User: The target is an aldehyde-activating protein from Lysobacter.

Target sequence: MALQPLTGSCHCQRLQLTLHGSLQPAESSPRACDCSFCQAHAAAWVSDPDGELVVTASDADALGRYRQGSESAEFLLCRHCGMLLAVVFATDEGMRGAVNVRCLANAGEFAPEQTVSPQQLAPEVRRERWRSLWTPVRIEVRS

Starting minibinder: GSSEEEEVLAFFRYFDQEMRQVAENPRQAKRAAKLILRILKRLMKKYKGNPKVMEMLRKYYARAEKAYAEAEAALQ

Here is the predicted structure of the unmutated complex.
């Protein structure tokens, strides 16, 4: 049974995202990472490991990228309006990522979020977690 | 304890929370349990020379196997 994709965007619409898959919002608790960056953005993450996440930028200048260190995941932000949309990580098998629920049109339909502390995990365990929990990602930049 | 014990206890704390989060969704619970089992197999190879850590990992592995089987049965 095909489900309607989840859609969202930054405030100015220059970055848009579509999450394909079978994730049911009412049965899903977003993962609120308690690191200082995620807390400062009030971010909470959702993903579907069997789905597909497409992030579309209206142009290359709209897409901002931030990584705290060389082994850290990379945050995707709108360079114009500043909203934090996604986090991604490149693996041997492709890019995977999660969506900031705050950017989804149906954010209010999700179950209550849960605080998580993935920084307590060893780096290799964090990568395995990302590979298993996060969504295959494509980033498309329009010209 | 040792840094190896602390690393494994942090793994247990983290994934206990994840399993509680998906407890009422059998498809998600099965996926989470499968991930936990995969990581545990790697940790058991890594720490096979440490009997205390191995006993901790084997106990957790049994719990994850039970969770996987229960989730699978719920999907039947």
């Amino acid at each position: 049974m095909a489900l309607q994709p989840l859609t969202g965007s930054c405030h100015c619409q220059r970055l848009q995202l579509t999450l394909h898959g079978s994730l049911q919002p009412a049965e899903s608790s977003p993962r609120a990472c308690d690191c200082s960056f995620c807390q400062a953005h009030a971010a909470a993450w959702v993903s579907d490991p069997d789905g597909e996440l497409v992030v579309t930028a209206s142009d290359a200048d709209a897409l901002g990228r931030y990584r705290q260190g060389s082994e850290s995941a990379e945050f995707l932000l709108c360079r114009h309006c500043g909203m934090l949309l996604a986090v991604v990580f490149a693996t041997d098998e492709g890019m995977r990522g999660a969506v900031n629920v705050r950017c989804l049109a149906n954010a209010g339909e999700f179950a209550p979020e849960q605080t998580v502390s993935p920084q307590q995990l060893a780096p290799e365990v964090r990568r395995e977690r990302w590979r298993s929990l996060w969504t295959p990602v494509r980033i498309e930049v329009r010209s | 304890g040792s840094s190896e014990e602390e690393e494994v206890l942090a793994f247990f704390r983290y994934f206990d929370q994840e399993m509680r989060q998906v407890a009422e969704n059998p498809r998600q619970a099965k996926r989470a349990a499968k991930l936990i089992l995969r990581i545990l197999k790697r940790l058991m190879k890594k720490y096979k020379g440490n009997p205390k850590v191995m006993e901790m990992l084997r106990k957790y592995y049994a719990r994850a196997e039970k969770a996987y089987a229960e989730a699978e049965a719920a999907l039947q």

All structures and binding outcomes here are computer predictions, based on how a model rates the interface, and none is measured.

The first trial is Q21G. In the binder's first helix, Gln21 lies against the target's Ser29 and Gln114 and hydrogen-bonds to the Ser29 backbone. What happens without its side chain?

Expert: The predicted effect is positive, and Q21G becomes the running best. Gly21 makes a backbone hydrogen bond to the target's Gln114, and the binder's Arg31 gains contact with the target's Leu133. Removing a long polar side chain may let the helix settle more comfortably.

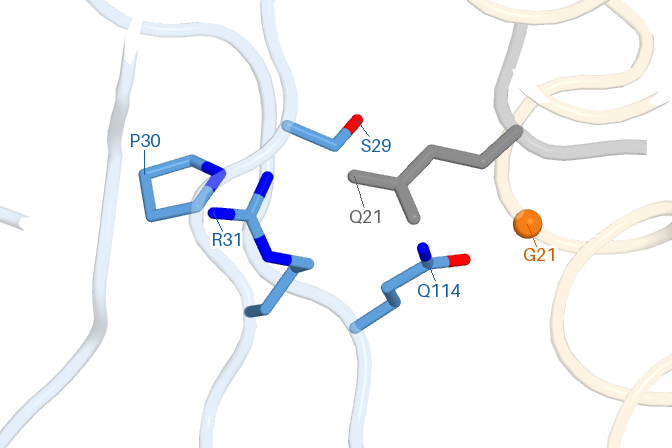
Q21G near the target's Ser29, Pro30, Arg31 and Gln114, with the old side chain in gray, the new one in orange and target residues in blue. Here and below, any dashes link polar atoms that lie close in one sampled model; a bond that most other predictions lack is treated as absent in the text.

User: Arg42, in the binder's second helix, forms salt bridges with the target's Glu124 and Glu128. How does R42E fare?

Expert: It scores about level with the running best and is not kept. Glu42 has no lasting target contact, as expected of an acid facing acids. New pairings may compensate: the binder's Arg38 with the target's Glu128 and Ser132, and the binder's Glu18 with the target's Arg31.

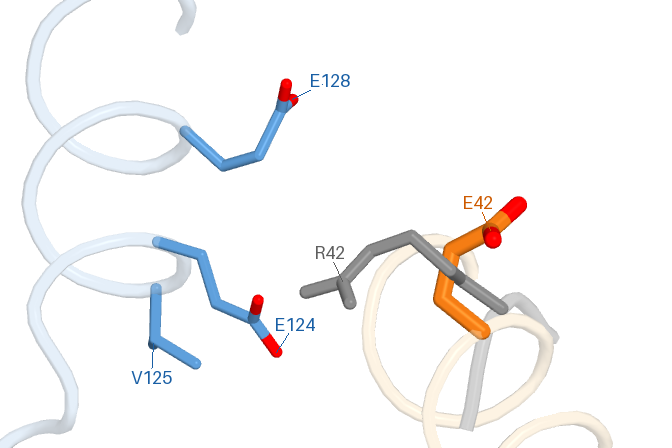
R42E beside the target's Glu124, Val125 and Glu128.

User: What about R42S, replacing the same salt-bridging arginine with a small neutral residue?

Expert: This scores far below the running best. Ser42 only grazes the target's Glu128 and Ser132, and the binder's Phe15 and Arg31 lose their contacts with the target's Leu121 and Leu133, respectively. Since glutamate is tolerated, lost positive charge cannot be the whole reason. Side-chain length or helix stability may matter.

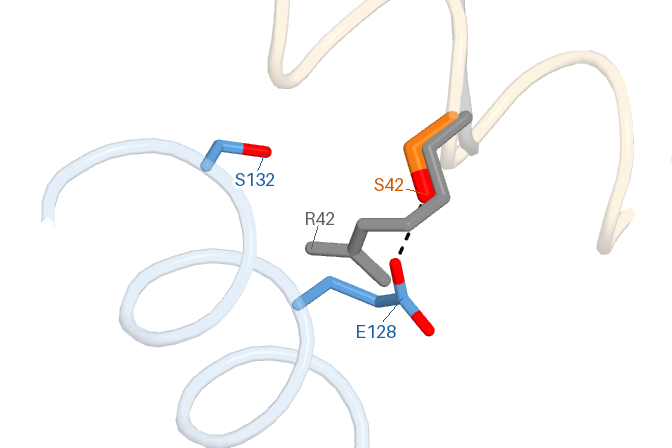
R42S with the target's Glu128 and Ser132, the old binder overlaid on the new pose.

User: Glu24 sits in a binder loop and has no consistent contact with the target. What does E24F do?

Expert: It scores above the running best and is carried forward with Q21G. Phe24 rests against the target's Glu27, so the ring plausibly adds contact surface while removing a negative charge near an acidic residue. Gly21 loses its hydrogen bond, but the binder's Phe11, Glu18 and Gln28 pick up the target's Val125, Arg31 and Pro49, respectively.

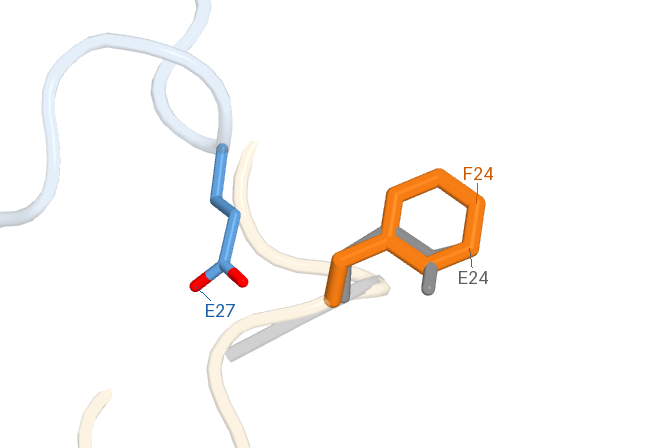
E24F by the target's Glu27, with the old binder superposed on the new pose.

User: The binder's Arg31, in the second helix, touches the target's Pro49 and Leu133, forms a salt bridge with Asp50 and hydrogen-bonds to the Ser132 backbone. It also lies near the target's positively charged Arg96. What follows from R31W?

Expert: The predicted effect is strongly negative. The pose shifts, Trp31 lands on the target's Leu23, and the binder's Tyr14, Phe15 and Gln17 each lose a contact. A rigid, uncharged ring probably cannot replace a flexible side chain that both packs and pairs with an acid.

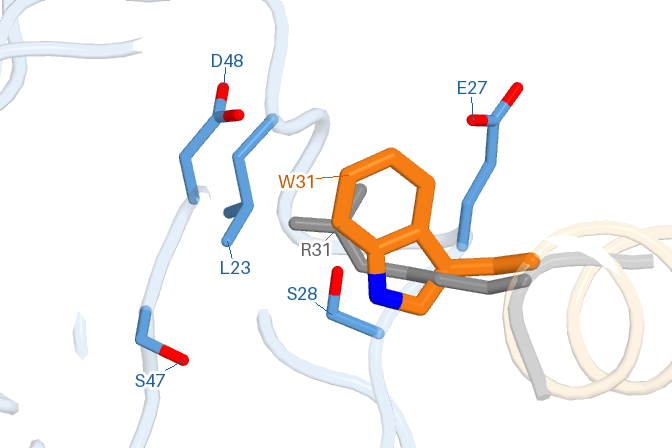
R31W with the target's Leu23, Glu27, Ser28, Ser47 and Asp48, the old binder overlaid on the new pose.

User: In the running best, the binder's Arg42 pairs with the target's Glu128. How does R42T compare?

Expert: It falls far below. Thr42 holds no target contact, and the binder's Gln28 loses its hold on the target's Ser47 and Pro49. The binder's Arg38 takes over Glu128, as it does with R42E, so that substitute bridge is not enough by itself. Arginine and glutamate are longer and suit helices better than serine and threonine, which may explain the split.

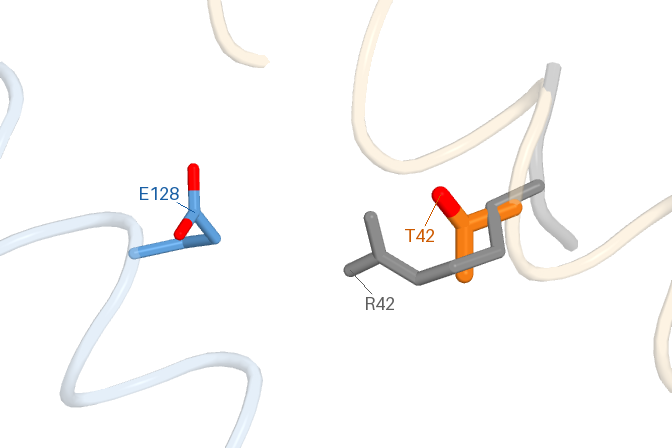
R42T next to the target's Glu128.

User: Phe11, in the binder's first helix, leans on the target's Val125. What is the outcome of F11M?

Expert: The predicted effect is neutral, so Phe11 stays. Met11 contacts the target's Leu121 instead, while the binder's Phe15 loses that leucine and its Glu18 loses the bridge to the target's Arg31. Another sizeable nonpolar side chain seems able to serve this hydrophobic patch.

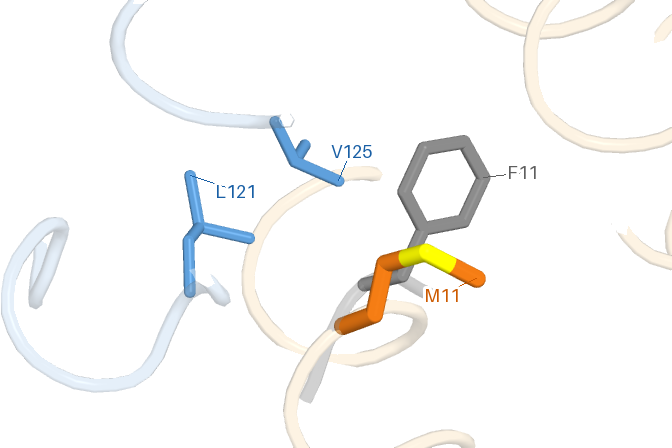
F11M alongside the target's Leu121 and Val125.

User: The binder's Gly21 now only brushes the target's Glu27, Ser28, Ser29 and Gln114. What about G21V?

Expert: The predicted effect is positive, and the running best now carries Val21 and Phe24. Val21 nestles against the target's Arg31 and Gln114. The binder's Gln17 gains hydrogen bonds to the side chain and backbone of the target's Ser117, though its Tyr14 leaves the target's Val116, Ser117 and Pro118. Compact, nonpolar valine likely fills space that glycine leaves empty and glutamine fits less well.

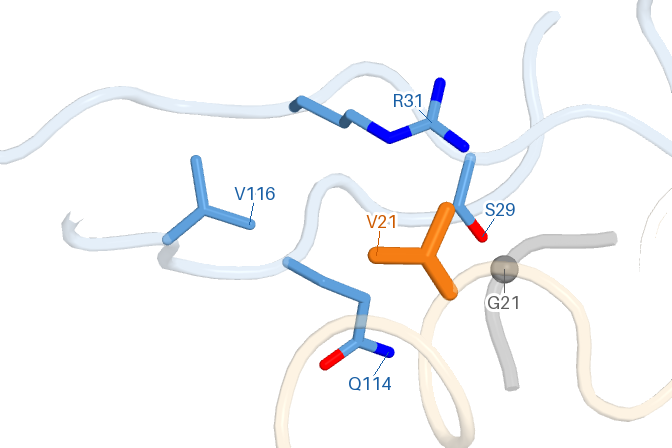
G21V among the target's Ser29, Arg31, Gln114 and Val116.

User: Met19, in the binder's first helix, makes no regular contact with the target. How does M19R score?

Expert: Far below the running best. Arg19 has no stable target contact either, yet the binder's Ala10 and Arg13 lose the target's Gln120, and its Glu18 loses the target's Arg31. The effect looks indirect. Methionine may support the binder's own fold, although the contacts do not establish that.

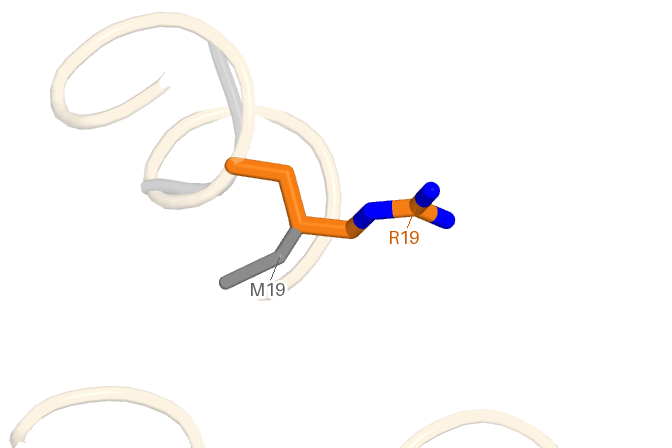
M19R, with no target residue close enough to be drawn.

User: The binder's Arg31 lies on the target's Pro49 and pairs with Asp50. What does R31L do?

Expert: It scores below the running best. Leu31 makes no sustained target contact, and the binder's Ala10 and Ile39 lose the target's Gln120 and Val125, respectively. Neither leucine nor tryptophan can pair with Asp50, which suggests that this position needs arginine's charge and reach.

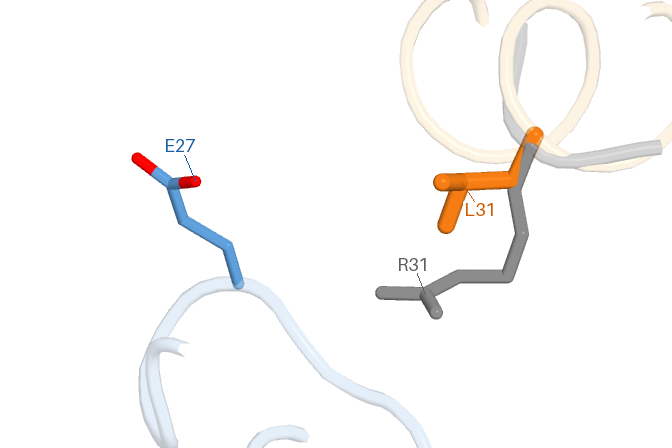
R31L with the target's Glu27, the old binder superposed on the new pose.

User: Arg20, in the binder's first helix, just skims the target's Gln114. What happens with R20A?

Expert: The predicted effect is negligible, and the edit is not kept. Ala20 skims Gln114 too, so the long charged side chain apparently contributes little there.

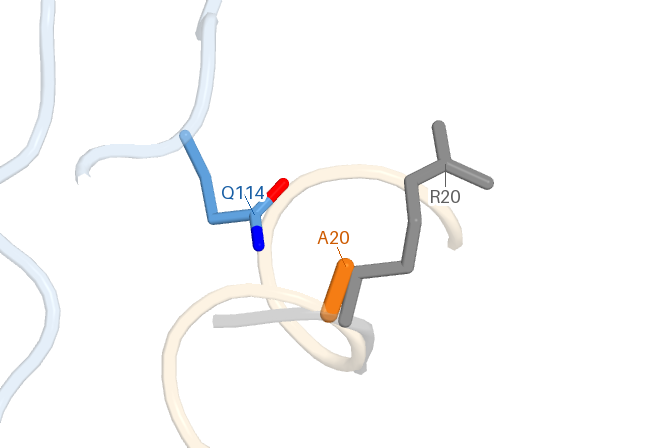
R20A near the target's Gln114.

User: The binder's Val22, in the same helix, has only a glancing contact with the target's Arg31. And V22A?

Expert: It scores about the same, leaving the running best unchanged. Ala22 has no persistent target contact. The binder's Glu18 and Arg31 gain the target's Leu133, while its Ala10 and Phe11 lose contacts. Position 22 seems peripheral enough to accept a smaller residue.

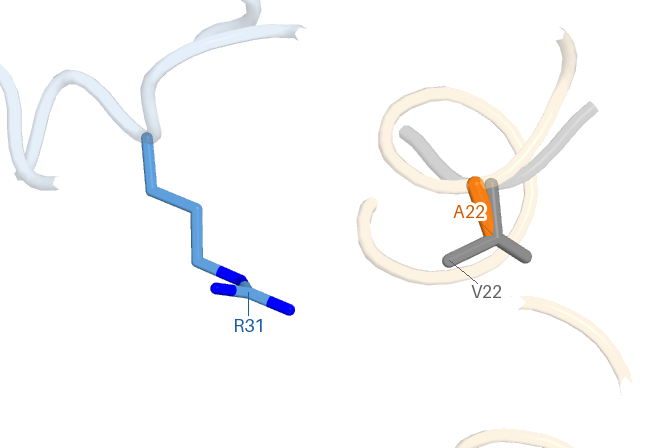
V22A near the target's Arg31.

User: Arg27, in the binder's second helix, does not reliably reach the target. What comes of R27F?

Expert: There is no appreciable predicted effect, so Arg27 stays. Phe27 finds no partner either, though the binder's Tyr14 regains the target's Val116, Ser117 and Pro118. Unlike the ring at position 24, this one seems to have no target surface to rest on.

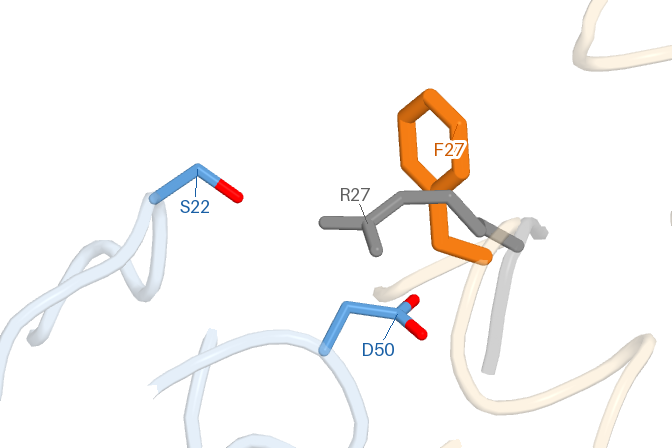
R27F with the target's Ser22 and Asp50.

User: Arg13, in the binder's first helix, hydrogen-bonds to the target's Gln120. How does R13L fare?

Expert: The predicted effect is strongly negative. The binder's placement becomes too uncertain for new contacts to be read. Leucine cannot make that hydrogen bond and may be a poor match for a polar site, but the cause remains unclear.

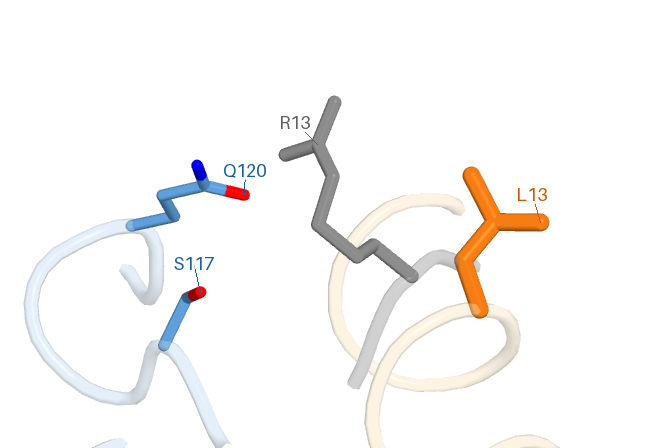
R13L with the target's Ser117 and Gln120.

User: Glu7, early in the binder's first helix, sits close to the target's Glu124, which carries the same charge. What does E7V do?

Expert: It scores far below the running best. Val7 touches Glu124, but the binder adopts a different pose. Removing an apparent repulsion does not help here. Glutamate may support the helix or the original placement in a way the contacts do not reveal.

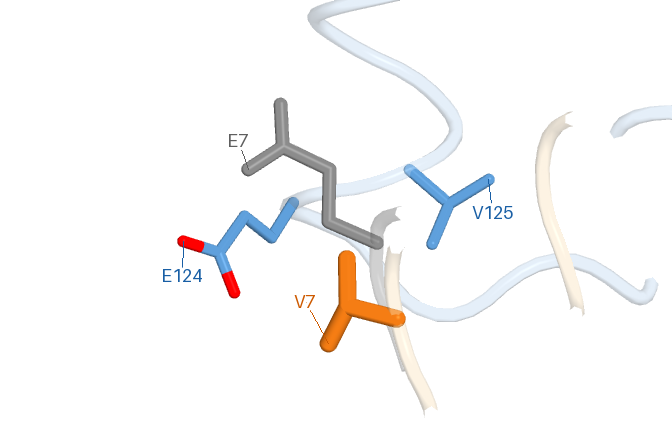
E7V by the target's Glu124 and Val125, with the old binder overlaid on the new pose.

User: The binder's Phe11 still rests on the target's Val125. What about F11S?

Expert: The predicted effect is large and negative. In a different pose, Ser11 contacts the target's Leu121 and Val125 and hydrogen-bonds to the Ala122 backbone. Given that methionine is tolerated, the likely loss is nonpolar bulk, which a new hydrogen bond does not make up for.

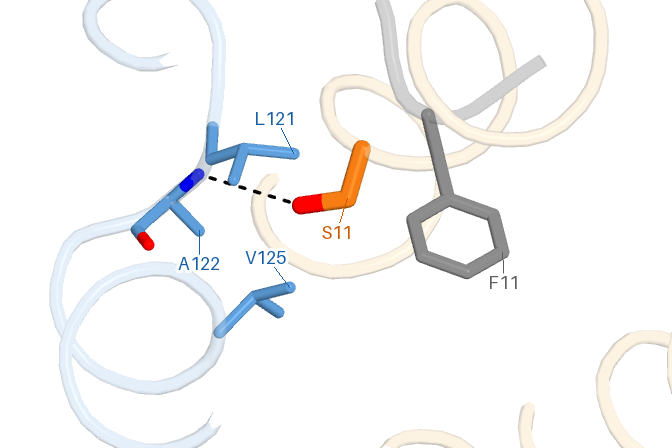
F11S with the target's Leu121, Ala122 and Val125.

User: The binder's Val21 sits against the target's Arg31 and Gln114. How does V21E compare?

Expert: It lands far below the running best. Glu21 keeps Gln114 but forms no salt bridge with the target's Arg31. The pose shifts, and the binder's Phe11, Arg13 and Gln17 each lose a contact. With glutamine also trailing glycine and valine, this site appears to disfavor long polar side chains.

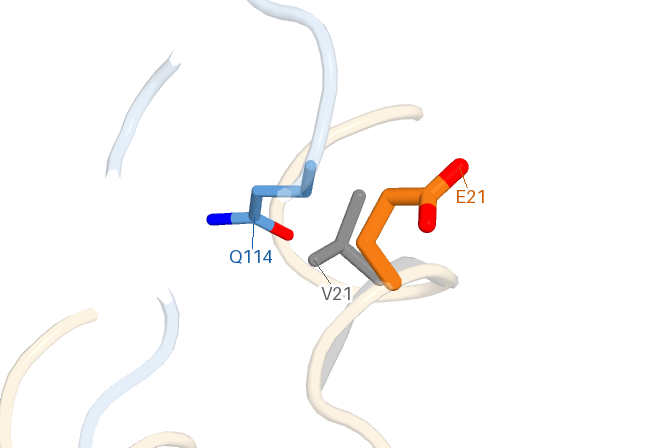
V21E beside the target's Gln114, with the old binder superposed on the new pose.

User: Glu18, in the binder's first helix, forms a salt bridge with the target's Arg31. What happens with E18Q?

Expert: The predicted effect is sharply negative. Gln18 only brushes the target's Gln114 and Val116, the pose shifts, and the binder's Ala10 and Arg13 let go of the target's Gln120. Glutamine has nearly the same shape as glutamate, so the negative charge is probably what matters.

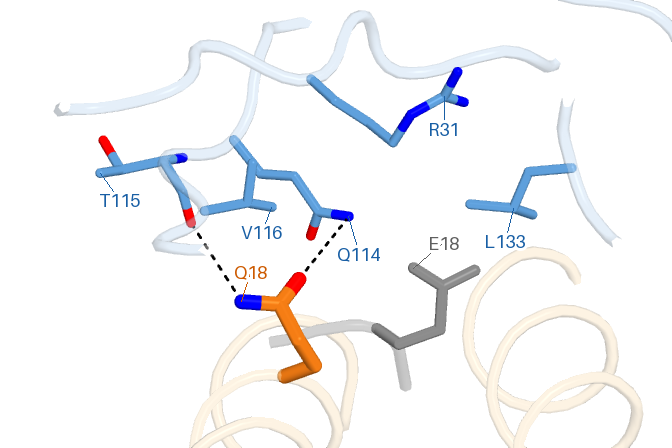
E18Q among the target's Arg31, Gln114, Thr115, Val116 and Leu133.

User: With Val21 now in place, how does F11M score against the Phe11 that contacts the target's Val125?

Expert: It is again about level, and Phe11 stays. Met11 lightly touches the target's Leu121 and Val125, and the binder's Tyr14 gains a hydrogen bond to the target's Arg129. Methionine still seems to supply enough nonpolar bulk. The binder's Arg13 loses the target's Gln120 at no evident cost, so that bond alone probably does not explain the R13L result.

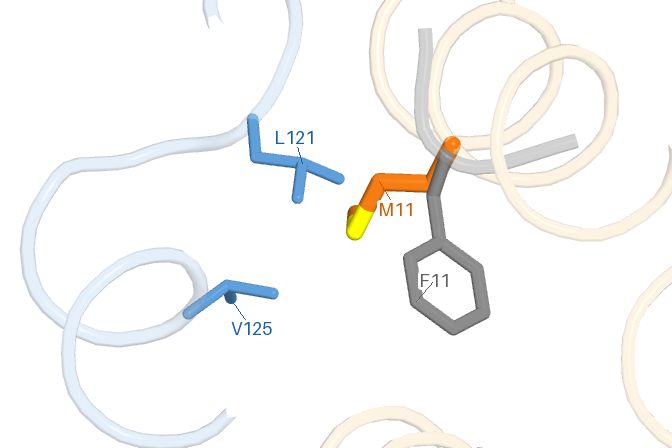
F11M next to the target's Leu121 and Val125.

User: Which design is best overall, and what does this target want from a binder?

Expert: The best carries Q21V+E24F, with valine reached by way of glycine. It scores far above the start, and its interface is predicted with confidence.

Final sequence: GSSEEEEVLAFFRYFDQEMRVVAFNPRQAKRAAKLILRILKRLMKKYKGNPKVMEMLRKYYARAEKAYAEAEAALQ

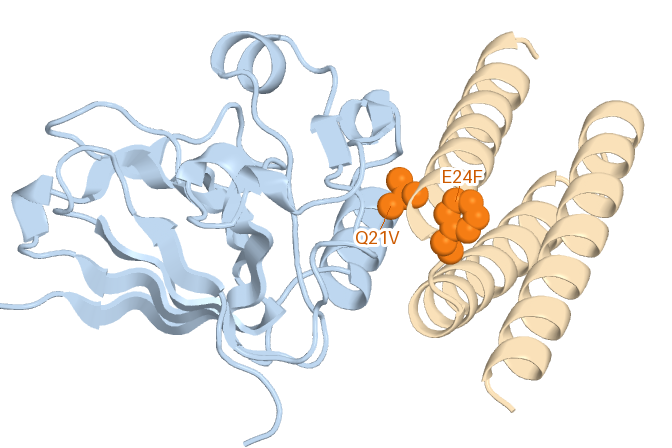
The whole final complex, with the target in pale blue, the binder in pale orange and the side chains that differ from the start as orange spheres.

On the binder's first helix, the predictions favor a large nonpolar residue at 11 for the target's Val125 and Leu121, arginine at 13 near Gln120, an acid at 18 for the target's Arg31, and compact valine at 21 against that arginine and Gln114. The binder's Tyr14 lies on the target's Leu121 and Arg129, and its Gln17 bonds to Ser117, though neither is tested by an edit. In the loop, phenylalanine is favored over glutamate at 24, even though its contact with the target's Glu27 does not persist in the final model.

On the second helix, the predictions favor arginine at 31 for the target's Pro49 and Asp50, and a long, helix-friendly residue at 42, where arginine pairs with Glu128. The binder's Leu35, Arg38 and Ile39, also untested, gather around that same glutamate. Binder positions 20, 22 and 27 tolerate the edits tried.

The predictions argue against serine at 11, glutamine at 18, long polar residues at 21, nonpolar replacements at 13 or 31, and serine or threonine at 42. They also favor keeping the binder's Glu7 and Met19, whose value is not apparent from their contacts with the target.